A binder for this site has to satisfy two kinds of chemistry at once. The target, a large polyvalent protein associated domain-containing protein, presents aromatic rings and a methionine among charged side chains and loops with exposed backbone. Covering the greasy parts means also finding partners for the polar groups next to them.

Target sequence: MSKKVWVYDPQSGGVRIPDKIKPIIRERILSHAKENYSGKYNRIDVRFRSKFCYIDAYIEPYVSPDYDPELFGGKSREERTEELRKFPTHLCRLRYFGDDNKWTMTYYSYGQMNYEPCYFDNGTWHGTPEEAFDSSSMYLDG

The starting design, a 63-residue minibinder: MRRLTVRQRILISEAEYAIAKARRSADRGERIELIRELAHLLRKNGVPDHAAETLQQAREILS

Modelled complex:
């Protein structure tokens, strides 16, 4: 992972996502997930806000075999699992630059509880929504 | 060492950060479970040696 200190900021700029393309981008993402990740999520959620597209997943949560209810106020493993099912797993946030195939991305870091900058797998700063999904899919099948 | 994918590098980084935070955190239950989930994902993503090390460090934190 690269350091947080940047000489330049590829995570700046961008333009508002036109309302007309939002359904198109949503369908691209959902179709990609269905074709490549079937069975690894219960639902994919796509939200748009200004220049940003947020991708979340609802998945079957992981609770470790060594789960200790005493560390969680006495919650049983089953209660903990049901609690976790109710919250989305954040995957990534994309930033739009006026071209449906040119986005930057951040992945959601659960260790840092924040979206963090990310290269696409081909080593570039820009990519497609499908490539962003792939790069941030480590929590699926969890 | 073989080349790691972006996903593998992210998961290794996440595990290292979660371990560091757990050593200094009052909410150790949540952080230990996160560490255990990350170890599970490391194994599923083809880096089982990192998964084993991550679990060992979680045991050390709890001891």
């Amino acid at each position: 992972m690269s350091k947080k200190v940047w000489v330049y900021d590829p995570q700046s700029g961008g333009v508002r996502i036109p309302d007309k393309i939002k359904p198109i981008i949503r369908e691209r993402i959902l179709s990609h997930a269905k074709e490549n990740y079937s069975g690894k999520y219960n639902r994919i959620d796509v939200r748009f806000r200004s220049k940003f597209c947020y991708i979340d997943a609802y998945i079957e949560p992981y609770v470790s075999p060594d789960y200790d209810p005493e560390l969680f106020g006495g919650k049983s493993r089953e209660e903990r699992t049901e609690e976790l099912r109710k919250f989305p797993t954040h995957l990534c946030r994309l930033r739009y630059f006026g071209d449906d195939n040119k986005w930057t991305m951040t992945y959601y870091s659960y260790g840092q509880m924040n979206y963090e900058p990310c290269y696409f797998d081909n080593g570039t700063w820009h990519g497609t929504p499908e490539e962003a999904f792939d790069s941030s899919s480590m929590y699926l099948d969890g | 060492m073989r080349r790691l994918t972006v996903r593998q590098r992210i998961l290794i980084s996440e595990a290292e950060y979660a371990i560091a935070k757990a050593r200094r955190s009052a909410d150790r239950g949540e952080r230990i479970e996160l560490i255990r989930e990350l170890a599970h994902l490391l194994r599923k993503n083809g880096v089982p040696d990192h998964a084993a090390e991550t679990l060992q460090q979680a045991r050390e934190i709890l001891s």

Two binder helices faced the target. A script chose the mutations, and each mutant was compared with its parent, the best design up to that point. All structures and binding calls here were computed, and none was checked by experiment.

## Mutant 1: Y17->K + E30->A

Binder Y17, on the first helix, lay against target G111 and Q112. Binder E30, on the second, touched target F72 and formed a salt bridge with R80. With both mutations, predicted association seemed to improve, and this mutant became the parent.

K17 kept target Q112, hydrogen-bonded to Y107 and paired with E116, while A30 only grazed the target. The lysine's polar contacts plausibly outweighed the lost salt bridge.

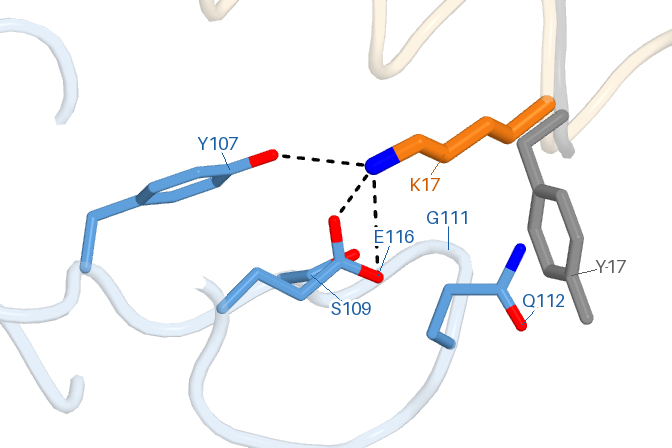
Y17->K with the old side chain in gray, the new one in orange, and target residues including Y107, Q112 and E116 in blue. Dashes in these pictures mark polar contacts in a single prediction; the text goes by what most predictions agree on, which may be fewer bonds.

## Mutant 2: A30->E

Binder A30 had scarcely reached target L71 and F72. Relative to the parent, A30->E was predicted to bind better, and it was carried forward.

The glutamate regained target F72 and the salt bridge with R80, a likely source of the gain. This design differed from the start only by Y17->K, so that mutation was favorable by itself.

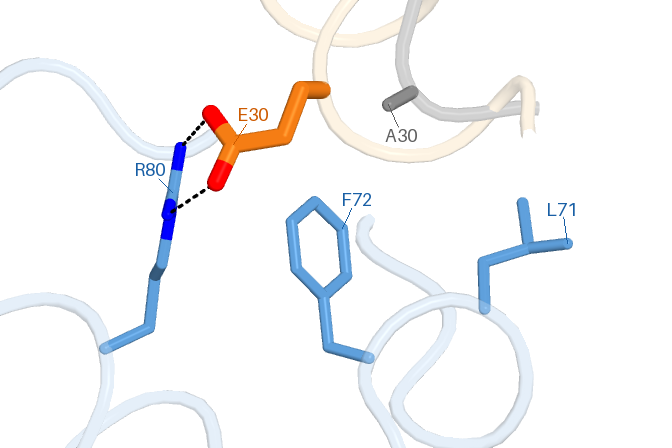
A30->E beside target L71, F72 and R80.

## Mutant 3: E14->T

Binder E14, on the first helix, hydrogen-bonded to target Y107 and S109 and to the backbone of Y110 and G111. The computed binding call for E14->T was greatly weakened, and the parent stayed.

The mutant could not be placed reliably on the target, so its contacts are unknown. Threonine is shorter and uncharged, and presumably could not span the same hydrogen-bond partners.

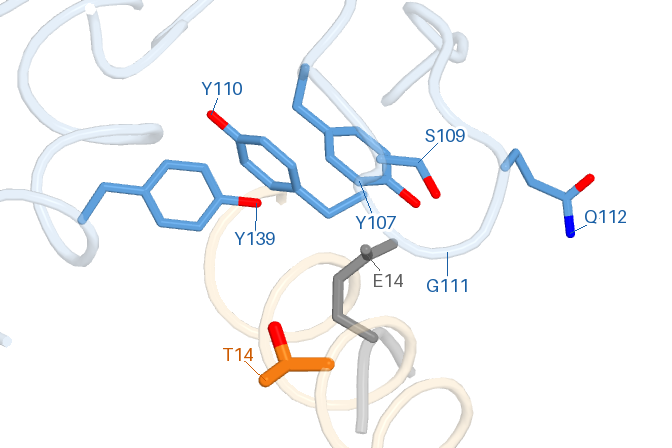
E14->T with target Y107, S109, Y110 and G111.

## Mutant 4: E30->L

Binder E30 rested on target F72 while pairing with R80. With E30->L, modelled association seemed to deteriorate, and the mutation was dropped.

Leucine still met target F72 but could form no salt bridge. Since alanine had also trailed glutamate, the charge probably supplied something that nonpolar contact did not.

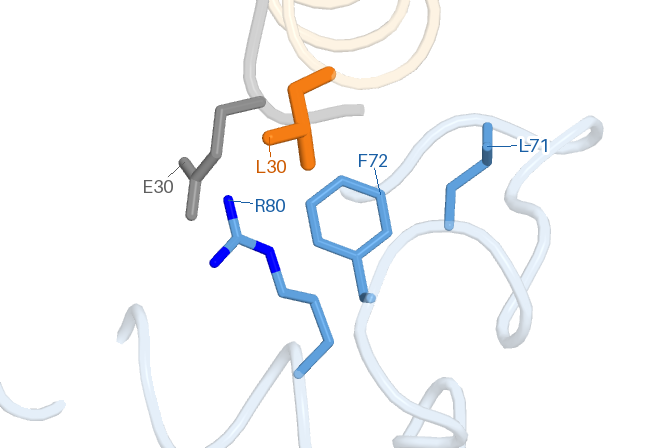
E30->L near target L71, F72 and R80.

## Mutant 5: V6->K + E37->W

Binder V6, on the first helix, touched target Y119 and D121, with a backbone hydrogen bond to the latter. Binder E37, on the second, touched target Y62. Relative to the parent, the pair was expected to bind better, and both mutations were kept.

K6 formed a salt bridge with target D121, hydrogen-bonded to S135 and the Y119 backbone, and touched C118. W37 nestled among target Y62, T89, Y110 and Y139. A cation suits an aspartate, and a broad ring suits a cluster of tyrosines, so either could have driven the gain.

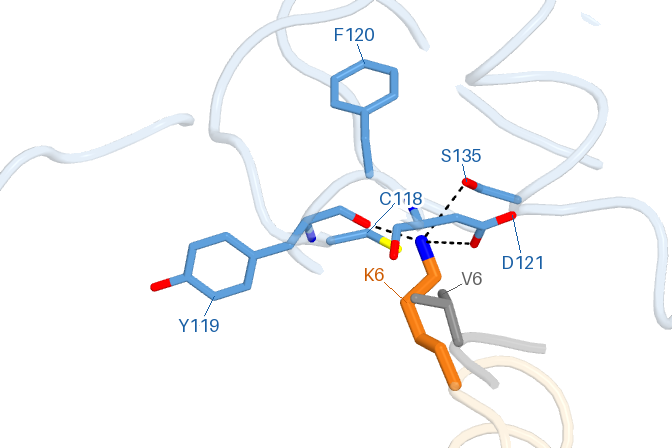
V6->K among target C118, Y119, D121 and S135.

## Mutant 6: G29->W + N45->L

On the binder's second helix, G29 hardly met target L71 and F72, while N45 hydrogen-bonded to target D141 and the M138 backbone. Predicted binding came out much weaker, so neither mutation was kept.

W29 lay against target L71 and F72, and L45 against target M138, but the asparagine's hydrogen bonds vanished and binder E33 left target Y67. Crowding by tryptophan, the lost polar bonds, or both may have been responsible.

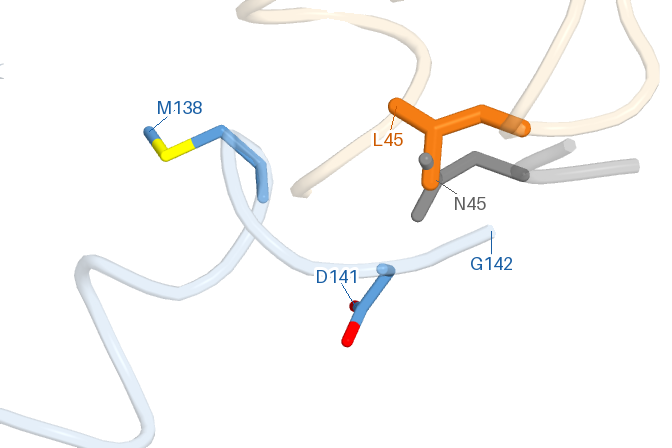
N45->L next to target M138, D141 and G142.

## Mutant 7: R7->S

Binder R7, on the first helix, paired with target D121, bonded to the D134 backbone and touched S135 and M138. With R7->S, predicted association seemed to hold, and the parent was retained.

Serine only brushed target M138. The arginine's contacts were apparently worth little, perhaps because ordering a flexible side chain and stripping its water offsets much of the gain.

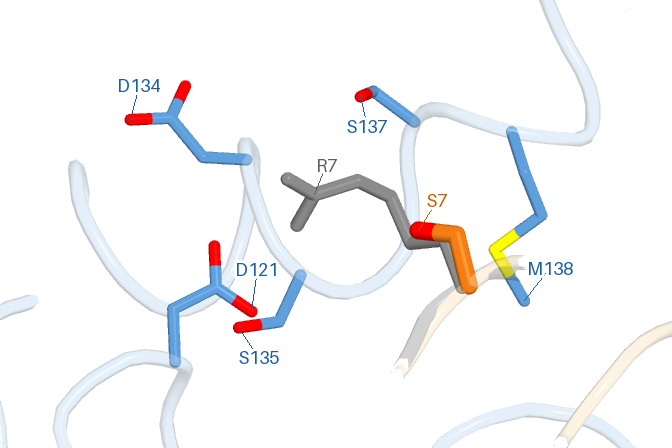
R7->S with target D121, D134, S135 and M138.

## Mutant 8: K6->R + E33->N

Binder K6 engaged target C118, Y119, D121 and S135. Binder E33 hydrogen-bonded to target S64 and leaned on Y67 and F72. The double mutant was predicted to bind about as well as the parent, which stayed.

R6 preserved the salt bridge with target D121, while N33 kept only target F72. The bonds to target S64 looked dispensable, unless the arginine masked their loss.

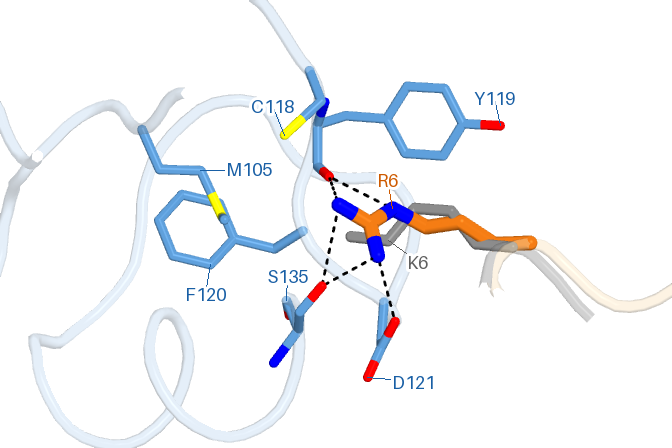
K6->R among target Y119, F120, D121 and S135.

## Mutant 9: R36->N

Binder R36, on the second helix, lay along a target loop, bonding to S64 and the D66 backbone. The computed call for R36->N was essentially unchanged, and the mutation was not adopted.

N36 merely touched target S64, again suggesting that hydrogen bonds to this loop added little.

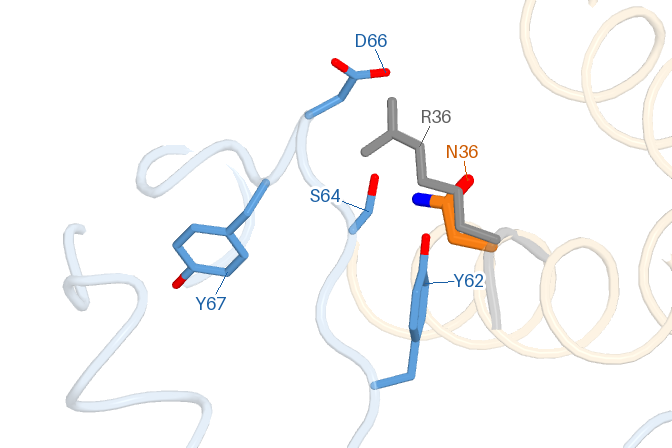
R36->N beside target Y62, S64, D66 and Y67.

## Mutant 10: E33->D

Binder E33 reached target S64, Y67 and F72. With the shorter acid, modelled association appeared to hold steady, leaving the parent in place.

D33 gave up target S64 and Y67, kept F72 and formed a salt bridge with R80. This may have been an even trade, though the tolerance of asparagine in mutant 8 suggests a simply permissive position.

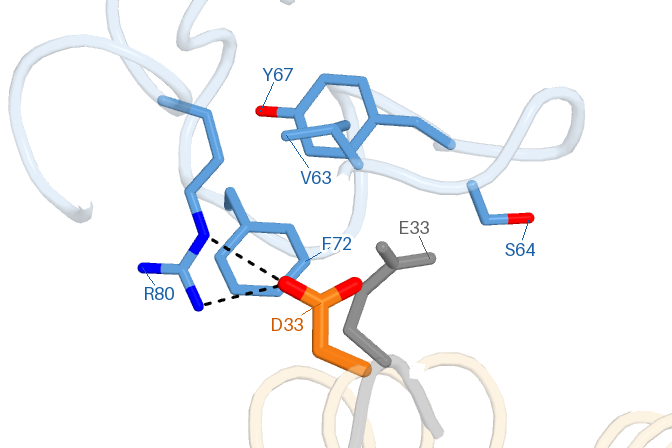
E33->D with target S64, Y67, F72 and R80.

## Mutant 11: R7->E

This mutation reversed the charge of binder R7, a salt-bridge partner of target D121. Relative to the parent, R7->E was predicted to bind far worse, and it was discarded.

E7 still touched target S135 and M138 but put a negative charge close to D121. Because serine had been tolerated, repulsion is a likelier explanation than the missing arginine.

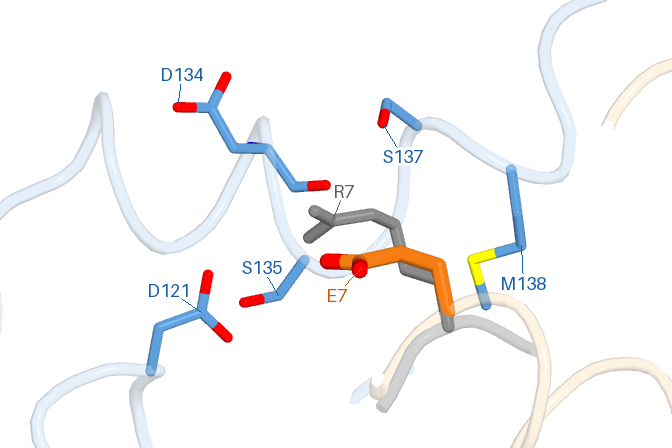
R7->E near target D121, D134, S135 and M138.

## Mutant 12: R7->N + E14->A

Binder R7 contacted target D121, D134, S135 and M138, and binder E14 bonded to target Y107, S109, Y110 and G111. The predicted call for the pair was weaker binding, so the parent stood.

N7 kept only target M138, and A14 made glancing contact with target Y110 and G111. Losing the glutamate's hydrogen bonds was the likelier cause, given the earlier result with threonine.

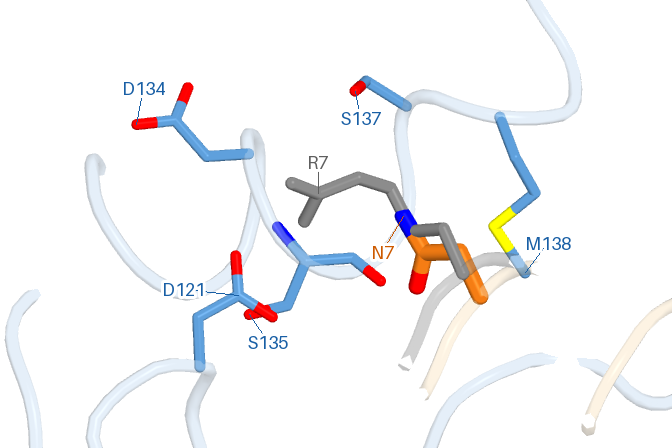
R7->N, from the double mutant, with target D121, D134 and M138.

## Mutant 13: R7->N

Here binder R7, the partner of target D121, was replaced alone. With R7->N, computed association seemed to hold, and the parent remained.

N7 bonded to the target's D134 backbone and touched S135 and M138. Its neutrality points to E14->A as the source of the loss in mutant 12.

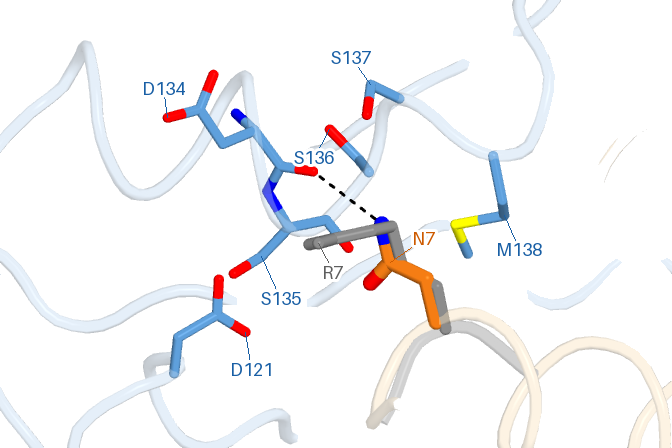
R7->N beside target D121, D134, S135 and M138.

## Mutant 14: R7->Y + W37->F

Binder R7 paired with target D121, while binder W37 spanned target Y62, T89, Y110 and Y139. Relative to the parent, this mutant was expected to bind worse, and it was set aside.

Y7 hydrogen-bonded to target D121 and kept the arginine's other partners, but F37 reached only target Y62. Binder E30 also lost target F72 and R80, the latter pairing with binder E33 instead. The smaller ring at 37 is a reasonable suspect, although neither mutation was tested alone.

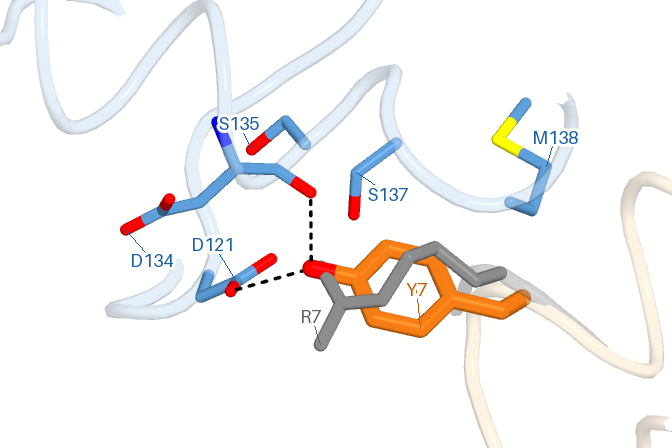
R7->Y with target D121, D134, S135 and M138.

## Mutant 15: K21->Q + N45->Y

Binder K21 skimmed target G111 and Q112, and binder N45 bonded to target D141 and the M138 backbone. Modelled binding came out about the same, and neither mutation was carried forward.

Q21 stayed peripheral, while Y45 lay on target M138 and bonded to the S137 backbone, perhaps replacing what asparagine had offered. Target R80 again switched from binder E30 to E33, so that switch need not be costly.

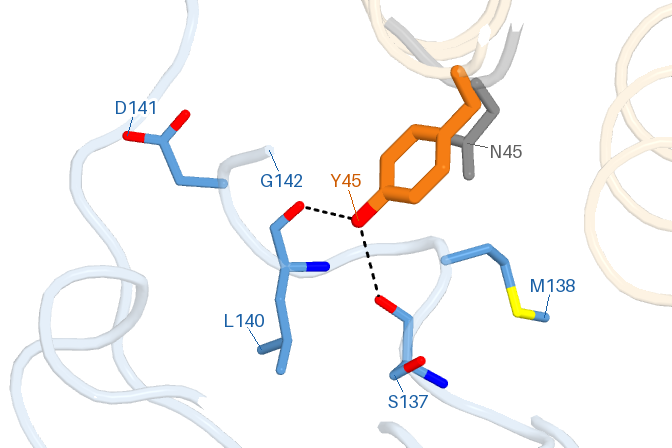
N45->Y near target S137, M138 and D141.

## Mutant 16: L34->R + W37->F

Binder L34 and W37 both touched target Y110, and the tryptophan also met target Y62, T89 and Y139. With these mutations, predicted association seemed to deteriorate, and the parent was kept.

R34 maintained contact with target Y110, whereas F37 once more held only target Y62. The repeated pattern suggests that phenylalanine was too small, though a charge at binder position 34 may also have hurt.

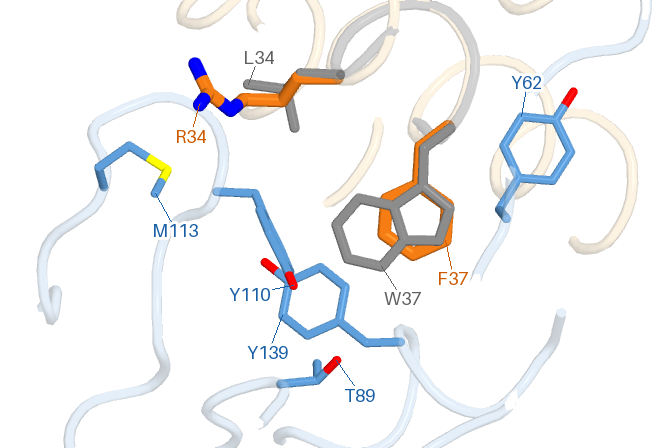
L34->R + W37->F among target Y62, T89, Y110 and Y139.

## Mutant 17: K6->G + R7->K

Binder K6 and R7 both formed salt bridges with target D121. Relative to the parent, the pair was predicted to bind about the same, and it was not adopted.

G6 made no lasting contact, while K7 bonded to target S137 and the D134 backbone and touched M138. The lysine at 6 thus seemed dispensable here, hinting, without proving it, that E37->W mattered more in mutant 5.

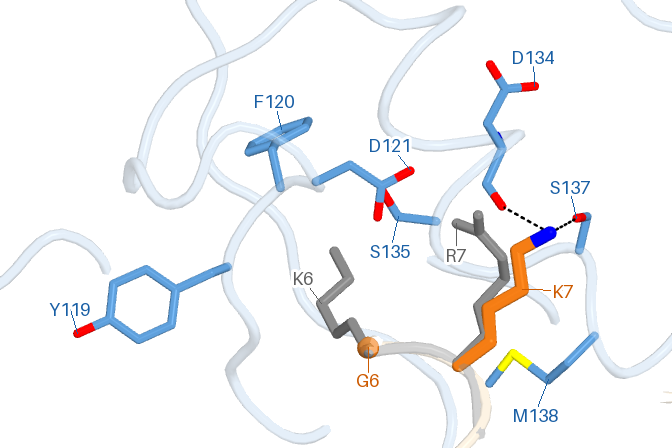
K6->G + R7->K with target D121, D134, S137 and M138.

## Mutant 18: A18->H

Binder A18, a helical turn beyond E14, was just within reach of target G111. The computed call for A18->H was much weaker binding, and the mutation was rejected.

H18 pressed against target Y110 and G111 and bonded to the Y110 backbone, while binder K6 and N45 each lost some contact. These changes do not explain so large a drop. Histidine may have been too bulky, or too costly to bury, beside this loop.

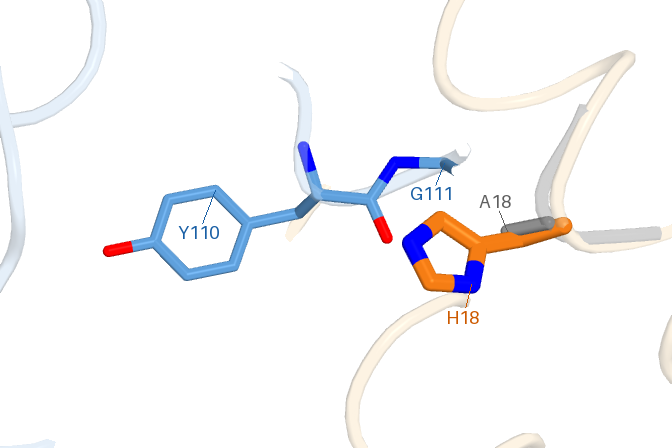
A18->H beside target Y110 and G111.

## The best design and what the target favors

Mutant 5 ranked highest, with predicted binding far better than the start. It carried V6->K + Y17->K + E37->W.

Its sequence: MRRLTKRQRILISEAEKAIAKARRSADRGERIELIRWLAHLLRKNGVPDHAAETLQQAREILS

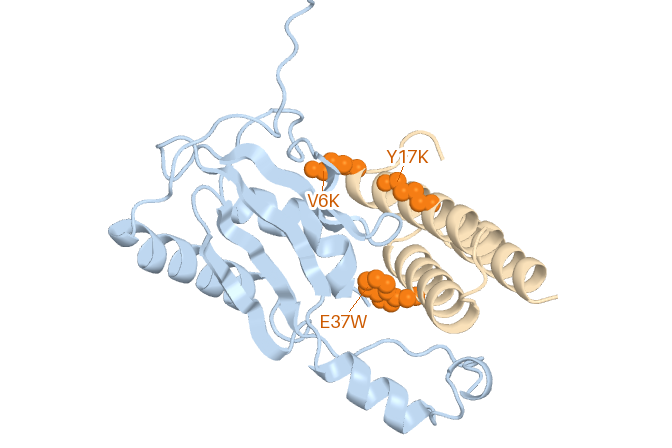
The whole final complex, with the target in pale blue, the binder in pale orange and the side chains that differ from the start as orange spheres.

On the binder's first helix, the predictions favor glutamate at 14, hydrogen-bonded to target Y107, S109 and the backbone of Y110 and G111. They prefer lysine to tyrosine at 17, near target Q112 and E116. On the second helix, they favor glutamate at 30, opposite target R80, and probably tryptophan at 37 among target Y62, Y110 and Y139, though that evidence came only from paired mutations. Binder I10, L11, H40 and L41 also lay against the target's tyrosines or M138, but were never varied.

Binder positions 6, 21, 33 and 36 appeared forgiving, and position 7 accepted positive or small neutral polar side chains. Position 45 accommodated asparagine or, in a double mutant, tyrosine, both able to hydrogen-bond.

The predictions disfavor an acid at binder position 7, threonine or alanine at 14, histidine in place of the small alanine at 18, and alanine or leucine at 30. They also argue against G29->W + N45->L and, less directly, against shrinking the ring at 37.